Biochemist: The target is GlcG, a glc operon protein from Pseudomonadota: MKTQAVLELSDVNRLLDAGQQEAEANGWAVTIAVADAGGHLLGLRRLDGAAPFSAGIATEKARNAAIGRKETQAFEDMINNGRTAFVSAPMQALLAGGVPVTVEGEVVASVGISGVKPDQDVQVAKAAVAALS

The starting design is a 77-residue minibinder: SLSIQQLATRVLQAFDANLSMDAALDEARRGMRERARSGALSPRDARYLVGNYRFILKYLPDDERVQEALREVRAAQ

The predicted pose of the binder on its target:
Amino acid sequence: MKTQAVLELSDVNRLLDAGQQEAEANGWAVTIAVADAGGHLLGLRRLDGAAPFSAGIATEKARNAAIGRKETQAFEDMINNGRTAFVSAPMQALLAGGVPVTVEGEVVASVGISGVKPDQDVQVAKAAVAALS
Amino acid sequence: SLSIQQLATRVLQAFDANLSMDAALDEARRGMRERARSGALSPRDARYLVGNYRFILKYLPDDERVQEALREVRAAQ
Repeated sequence: MKTQAVLELSDVNRLLDAGQQEAEANGWAVTIAVADAGGHLLGLRRLDGAAPFSAGIATEKARNAAIGRKETQAFEDMINNGRTAFVSAPMQALLAGGVPVTVEGEVVASVGISGVKPDQDVQVAKAAVAALS
Repeated sequence: SLSIQQLATRVLQAFDANLSMDAALDEARRGMRERARSGALSPRDARYLVGNYRFILKYLPDDERVQEALREVRAAQ
């Protein structure tokens, strides 16, 4: 058996704070979701001006990044390149904007962003994840 | 020519960005109809469209255009 790092609430708040700072610096109204390694929600922050449904989308992106152990851009790229076998998997909203938090080669959490264009969602997610490195 | 998965993903991208889905939805509906007419609409592609439209309707249950798009896919199966 092997041990794995687990986020504390202070880590979740650091991810949320960094994501919010990046989004606000660009004038982007987003929801920021943080999930654990199993894809369960640890924290969520819907910024003013973000559509209410972005809360659900950001949560799904965080879940997909954690479960899939990769940036959700990879899933969107596979679809764009015609690789469709995984579309029957139990994942919804296979869109860019989910980024895993990796510590020593293990996915320990994830960040999901919704509310702006795919590359902008990813930019906010990566800024959030960078707060723990 | 875009695949059904690519067309459906563009609808989700507009939804995700809180932008009008109208143009992307028109393209996805046209692509689905053409494939259904020619016998090229695979069950996998149909399931993908249904899943994506149902996901949107979870949050926008009264969106008549997405409701109609969903009905069209189901009728084509």

How does it sit?

Structural biologist: Its first helix runs from target Ile79 and Thr84, across Leu95, to a polar site around Lys61. Its third helix and two loops add contacts, notably with target Phe53, Ile57 and Val87. All structures and outcomes here are computational predictions, not measurements, and only experiments could confirm them. Each design is compared with the baseline, the best so far.

Biochemist: What happens with binder Phe15 to Met and Asp16 to Pro?

Structural biologist: Phe15 rests on target Phe53 and Ile57. Asp16 touches target Ile57 and Leu95, forms a salt bridge with Lys61, and hydrogen-bonds to Ser114 and, backbone to backbone, Gly115. The design ranks far worse, with no reliable binding position. Proline removes the charge and may distort the helix, though Met15 could contribute.

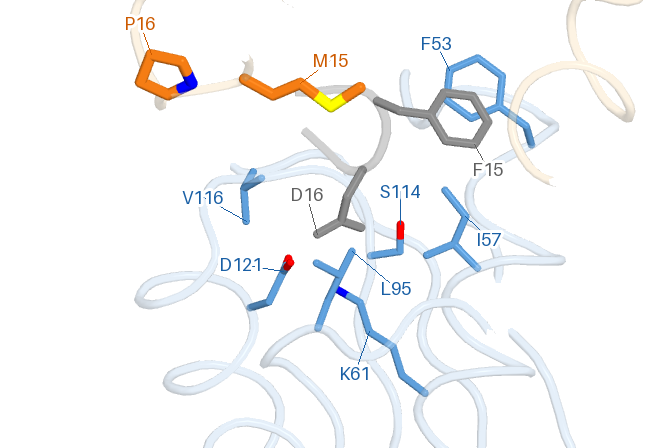
Asp16 to Pro and Phe15 to Met, overlaid on the earlier pose near Phe53, Ile57 and Lys61, with old side chains gray, new ones orange and target residues blue. In every panel, a dashed line is a polar contact in that particular model; only those that persist from model to model count as bonds in the text.

Biochemist: And Thr9 to Ser with Arg44 to Met?

Structural biologist: Thr9 grazes target Ile79 and Leu95, while Arg44 lies against Thr84 and Val87. The pair is predicted to be harmless but no help, so the baseline stays. Ser9 remains marginal and Met44 keeps only Val87, suggesting the arginine's charge is dispensable.

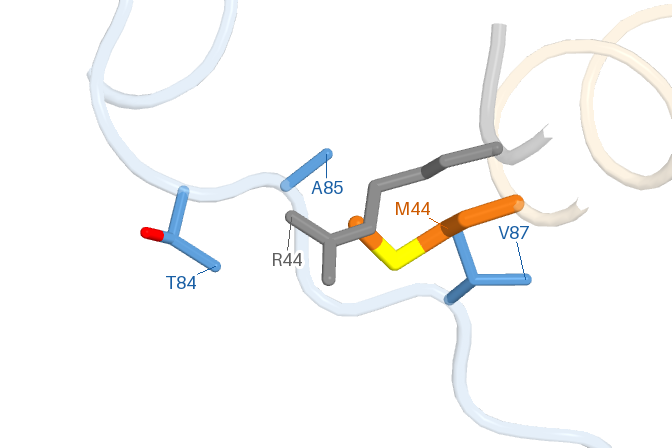
Arg44 to Met beside target Thr84, Ala85 and Val87.

Biochemist: What about Asn18 to Val and Leu60 to Tyr, in the binder's loops?

Structural biologist: Both original residues touch target Phe53, and Asn18 also meets Ala51. This design is inferior by the score. Tyr60 retains Phe53, but Val18 loses steady contact, and binder Leu12 and Asp16 slip off target Leu95. The first helix may be seated less well.

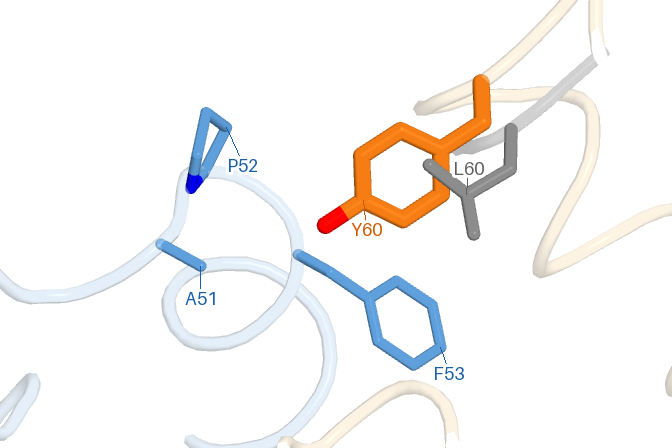
Leu60 to Tyr near target Ala51, Pro52 and Phe53.

Biochemist: Suppose we take Gln5 to Leu and Asp16 to Trp?

Structural biologist: Gln5 leans on target Ile79 and Thr84, and Asp16 holds the Lys61 and Ser114 site. The combination is computed to be highly unfavorable, and its placement is uncertain. A bulky, uncharged ring probably fits that polar site poorly, although Leu5's share is unknown.

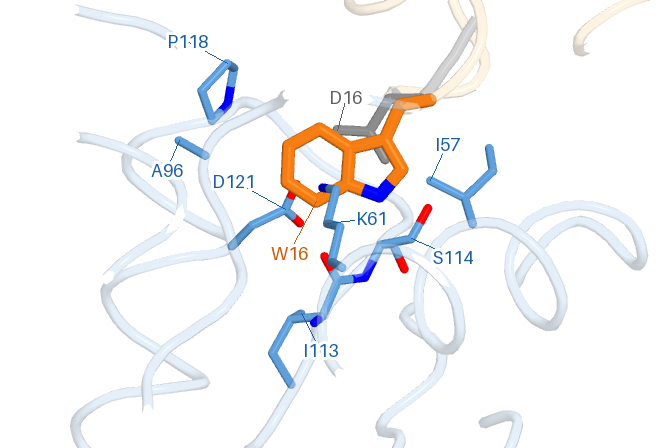
Asp16 to Trp, overlaid on the earlier pose near target Lys61, Ser114 and Asp121.

Biochemist: How do Thr9 to Ala and Leu12 to Phe fare?

Structural biologist: Thr9 only brushes the target, whereas Leu12 sits on its Leu95. The design ranks worse. Ala9 stays peripheral, and Phe12 adds target Ala93 while binder Phe55 loses it. The two rings may compete for space.

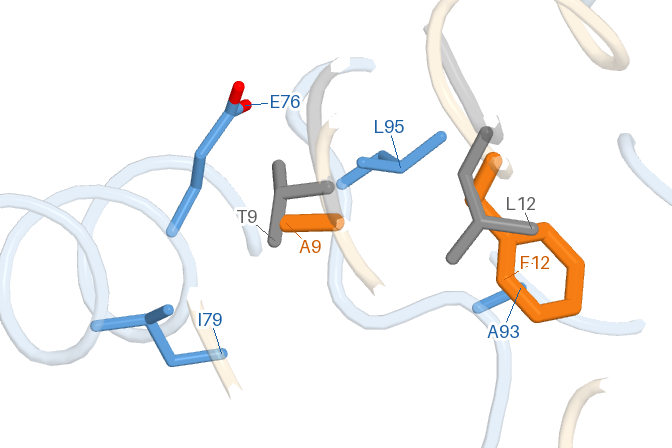
Leu12 to Phe and Thr9 to Ala near target Ile79, Ala93 and Leu95.

Biochemist: Then Phe55 to Val with Leu60 to Ile?

Structural biologist: Phe55 spans target Ile57, Glu60, Gln92 and Ala93, and binder Leu60 touches target Phe53. These mutations are predicted to destabilize the complex. Neither replacement holds a steady contact. Both branch close to the backbone, so they probably lack the reach or shape needed.

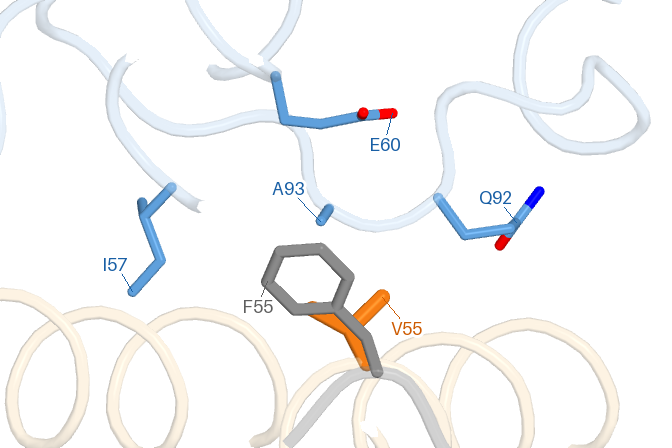
Phe55 to Val facing target Ile57, Glu60, Gln92 and Ala93.

Biochemist: What comes of Leu12 to Ala and Gln13 to Met?

Structural biologist: Leu12 covers target Leu95, and Gln13 hydrogen-bonds to target Glu76. The pair is predicted to be harmful. Ala12 still meets Leu95, and Met13 lies against Glu76 and Leu95 without that hydrogen bond. Alanine likely buries less hydrophobic surface, but the two effects can't be separated.

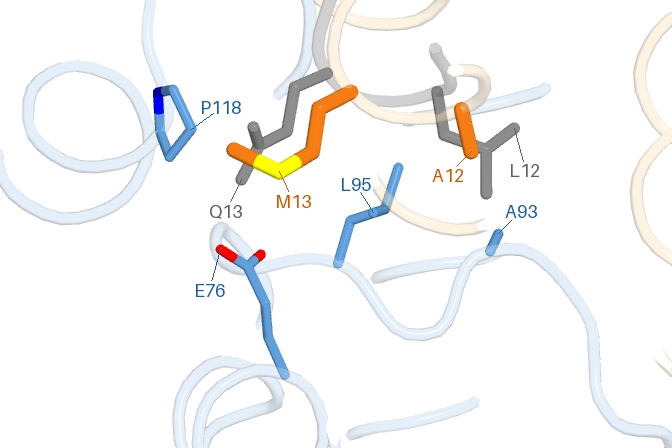
Gln13 to Met and Leu12 to Ala near target Glu76 and Leu95.

Biochemist: And Gln5 to Pro with Thr9 to Gln?

Structural biologist: Gln5 contacts target Ile79 and Thr84, while Thr9 hardly reaches Ile79 and Leu95. This design is superior by the score and becomes the baseline. Pro5 nestles against target Thr84 and Val87. Gln9 lies on Ile79 and hydrogen-bonds to the Leu94 backbone. Its longer side chain plausibly bridges a gap, and proline is often tolerated near a helix's start.

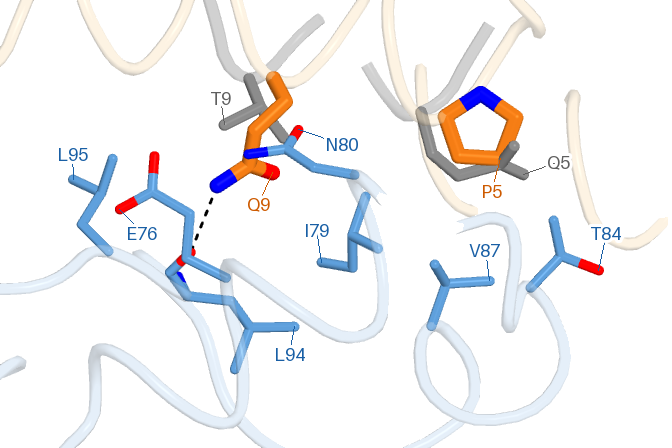
Gln5 to Pro and Thr9 to Gln near target Ile79, Thr84, Val87 and Leu94.

Biochemist: From there, what about Gln6 to His and Gln9 to Lys?

Structural biologist: Gln6 hydrogen-bonds to the backbone of target Asn80, and Gln9 to that of Leu94. The result ranks worse. His6 touches target Ile79 and Asn80, while Lys9 meets Glu76 and Ile79 and bonds to Asn80. Both original backbone bonds vanish, which probably outweighs the gains.

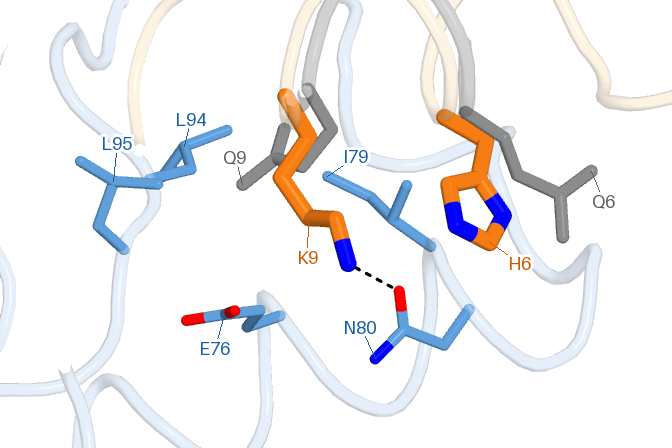
Gln9 to Lys and Gln6 to His near target Glu76, Asn80 and Leu94.

Biochemist: What of Asn18 to Lys and Arg44 to Lys?

Structural biologist: In this baseline, Asn18 touches target Phe53, and Arg44 lies along Thr84, Ala85 and Val87. The mutations are predicted to destabilize the complex substantially. Yet Lys18 contacts Ala51 and Phe53, and Lys44 hydrogen-bonds to the backbone at Thr84, Ala85 and Val87. The contacts don't explain this outcome.

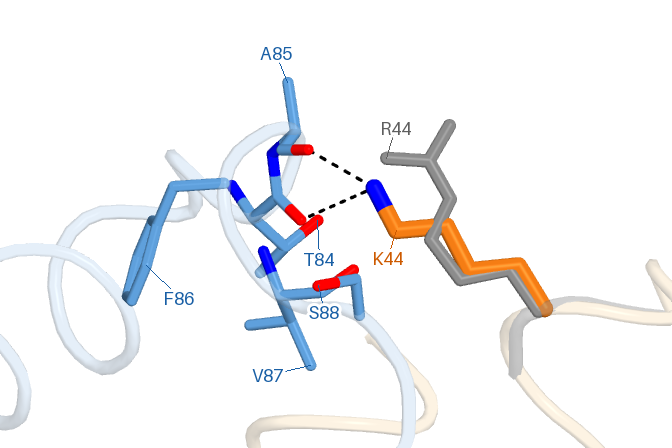
Arg44 to Lys near target Thr84, Ala85 and Val87, with the old binder overlaid on the new pose.

Biochemist: How about Gln13 to Trp with Phe55 to Tyr?

Structural biologist: Gln13 bonds to target Glu76, and Phe55 covers Ile57, Glu60, Gln92 and Ala93. The design is computed to be unfavorable. Trp13 instead meets target Lys117 and Pro118, while Tyr55 loses Ile57 and Glu60. The added hydroxyl may move the ring off a useful hydrophobic contact.

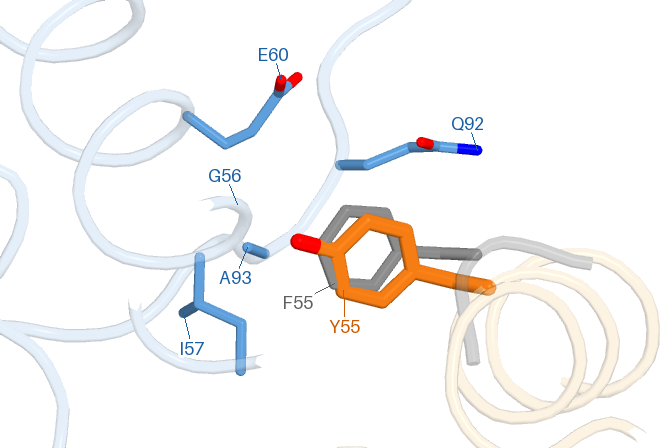
Phe55 to Tyr near target Ile57, Glu60, Gln92 and Ala93.

Biochemist: And Leu12 to Tyr with Phe15 to Arg?

Structural biologist: Leu12 now rests on target Ala93 and Leu95, and Phe15 on Phe53 and Ile57. This version is inferior by the score. Tyr12 keeps its partners and adds a hydrogen bond to target Gln92, but Arg15 loses Ile57. A charged group likely suits that greasy patch less than a phenyl ring.

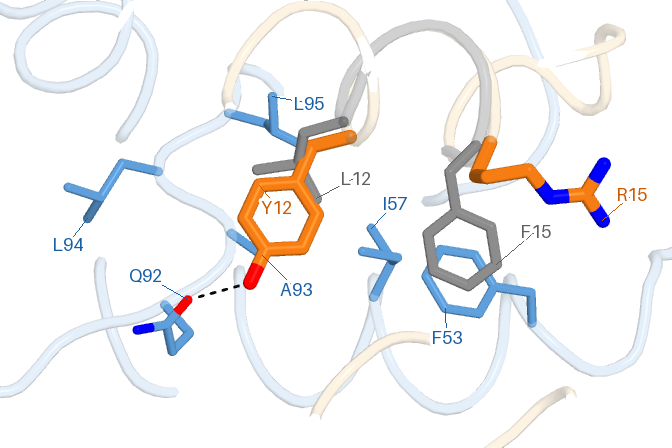
Leu12 to Tyr and Phe15 to Arg near target Phe53, Ile57, Gln92 and Leu95.

Biochemist: What do Phe15 to Leu and Asp16 to Val do?

Structural biologist: Phe15 bridges target Phe53 and Ile57, and Asp16 engages Lys61 and Ser114. The mutations are predicted to be harmful. Leu15 retains only Phe53, and Val16 only Ile57. Hydrophobic contact apparently can't replace the aspartate's polar bonds, though the smaller residue at 15 may also cost something.

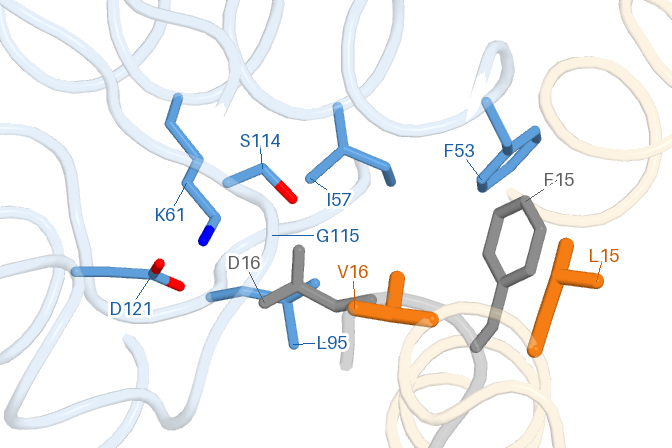
Asp16 to Val and Phe15 to Leu near target Phe53, Ile57, Lys61 and Ser114.

Biochemist: What happens with Gln13 to Glu and Leu19 to Glu?

Structural biologist: Gln13 bonds to target Glu76, while Leu19, in a loop, has no lasting target contact. The design ranks better, and both mutations enter the baseline. Glu19 forms a salt bridge with target Lys117. Glu13 touches target Pro118, and binder Gln9 takes over bonding to Glu76. The new charge pair may be the benefit, since Glu13 sits near the like-charged Glu76.

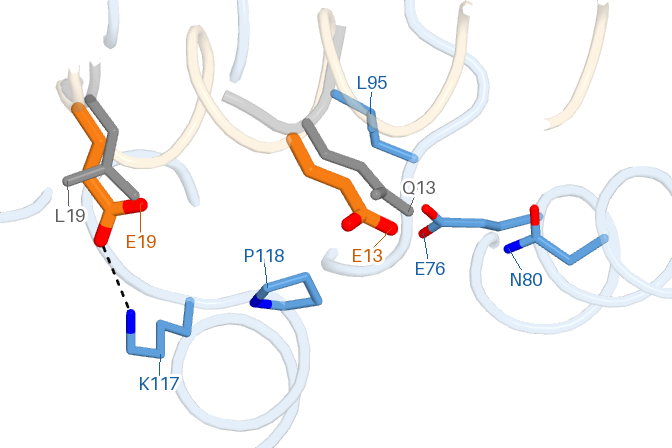
Gln13 to Glu and Leu19 to Glu near target Glu76, Lys117 and Pro118.

Biochemist: And Asn18 to Tyr with Tyr48 to Arg?

Structural biologist: Asn18 meets target Ala51 and Phe53, and Tyr48 lies on Val87 and Leu94. The design is markedly inferior by the score. Tyr18 adds target Gly115, but binder Asp16 loses its backbone bond there, and Arg48 only skims Val87. Crowding near Gly115 and lost hydrophobic packing could both matter.

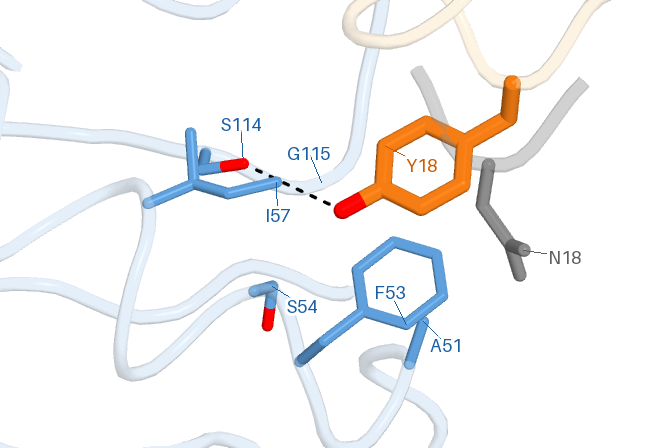
Asn18 to Tyr near target Ala51, Phe53 and Gly115.

Biochemist: What if Tyr48 to Arg comes with Ala17 to Ser?

Structural biologist: Ala17 sits against target Val116, and Tyr48 against Val87 and Leu94. This pair is computed to be unfavorable. Ser17 merely grazes target Gly115 and Val116, and Arg48 grazes Val87 and Met91. Both nonpolar patches seem to dislike more polar partners. The smaller penalty hints that Tyr18 contributes to the previous design's drop.

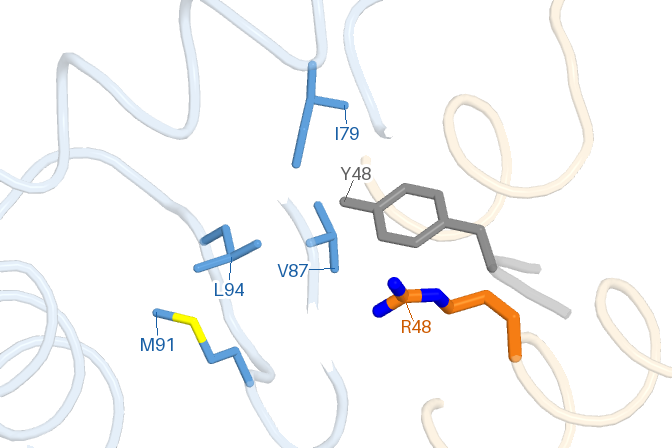
Tyr48 to Arg near target Val87, Met91 and Leu94.

Biochemist: How do Asp16 to Lys and Glu19 to Gln fare?

Structural biologist: Asp16 pairs with target Lys61, though it lies near Asp121, and Glu19 pairs with Lys117. The mutations are predicted to be very harmful. Lys16 gains a salt bridge to Asp121 and a bond to the Val116 backbone, but faces Lys61's positive charge and loses the Ser114 and Gly115 bonds. Gln19 makes no stable contact. Serving the two target lysines appears to matter more than satisfying Asp121.

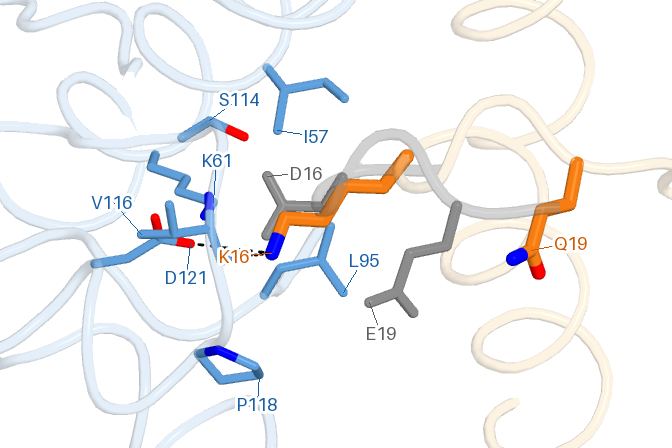
Asp16 to Lys and Glu19 to Gln near target Lys61, Ser114 and Asp121.

Biochemist: And Arg44 to Ala with Phe55 to Leu?

Structural biologist: Arg44 hydrogen-bonds to target Thr84 and touches Ala85 and Val87. Phe55 covers Ile57, Glu60, Gln92 and Ala93. The pair is predicted to stabilize the complex and is carried forward. Ala44 has no steady contact, and Leu55 keeps all but Glu60. Binder Tyr48 gains target Ile79, and Tyr59 gains Ile57. Smaller side chains may let the third helix settle better, with leucine retaining reach that valine lacks, but neither mutation is isolated.

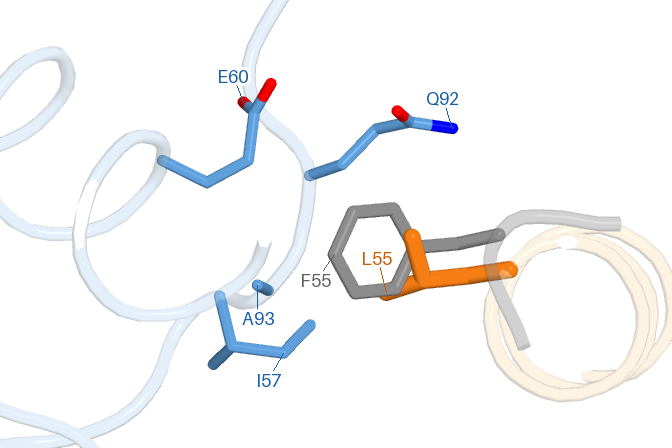
Phe55 to Leu near target Ile57, Glu60, Gln92 and Ala93.

Biochemist: Which design comes out best overall?

Structural biologist: That one, carrying Pro5, Gln9, Glu13, Glu19, Ala44 and Leu55. It ranks far better than the start, with a confidently predicted interface. Its sequence is: SLSIPQLAQRVLEAFDANESMDAALDEARRGMRERARSGALSPADARYLVGNYRLILKYLPDDERVQEALREVRAAQ

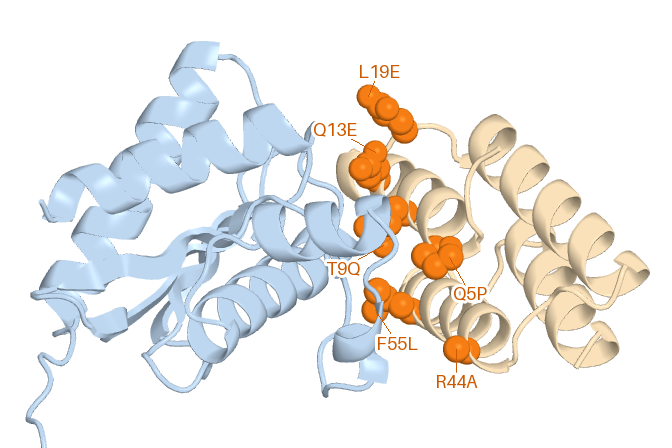
The final complex, with the target pale blue, the binder pale orange and side chains that differ from the start as orange spheres.

Biochemist: So what does this target want from a binder?

Structural biologist: The predictions favor aspartate at binder position 16 for target Lys61, Ser114 and Gly115, and glutamate at 19 for Lys117. Glutamines at 6 and 9 reach the target backbone at Asn80 and Leu94. Around them, the preferred packing puts Leu12 on target Leu95, Phe15 on Phe53 and Ile57, Ala17 on Val116, Tyr48 on Ile79 and Val87, and Leu55 on Ile57, Gln92 and Ala93. Asn18, Tyr59 and Leu60 border target Phe53. Pro5 and Glu13 are accommodated, and position 44 needs no long side chain.

The predictions disfavor designs that replace Asp16 or Asn18, put arginine at 15 or 48, swap Leu12 for a ring or alanine, or use valine or tyrosine at 55. Because the mutations come in pairs, each single-position preference remains an inference.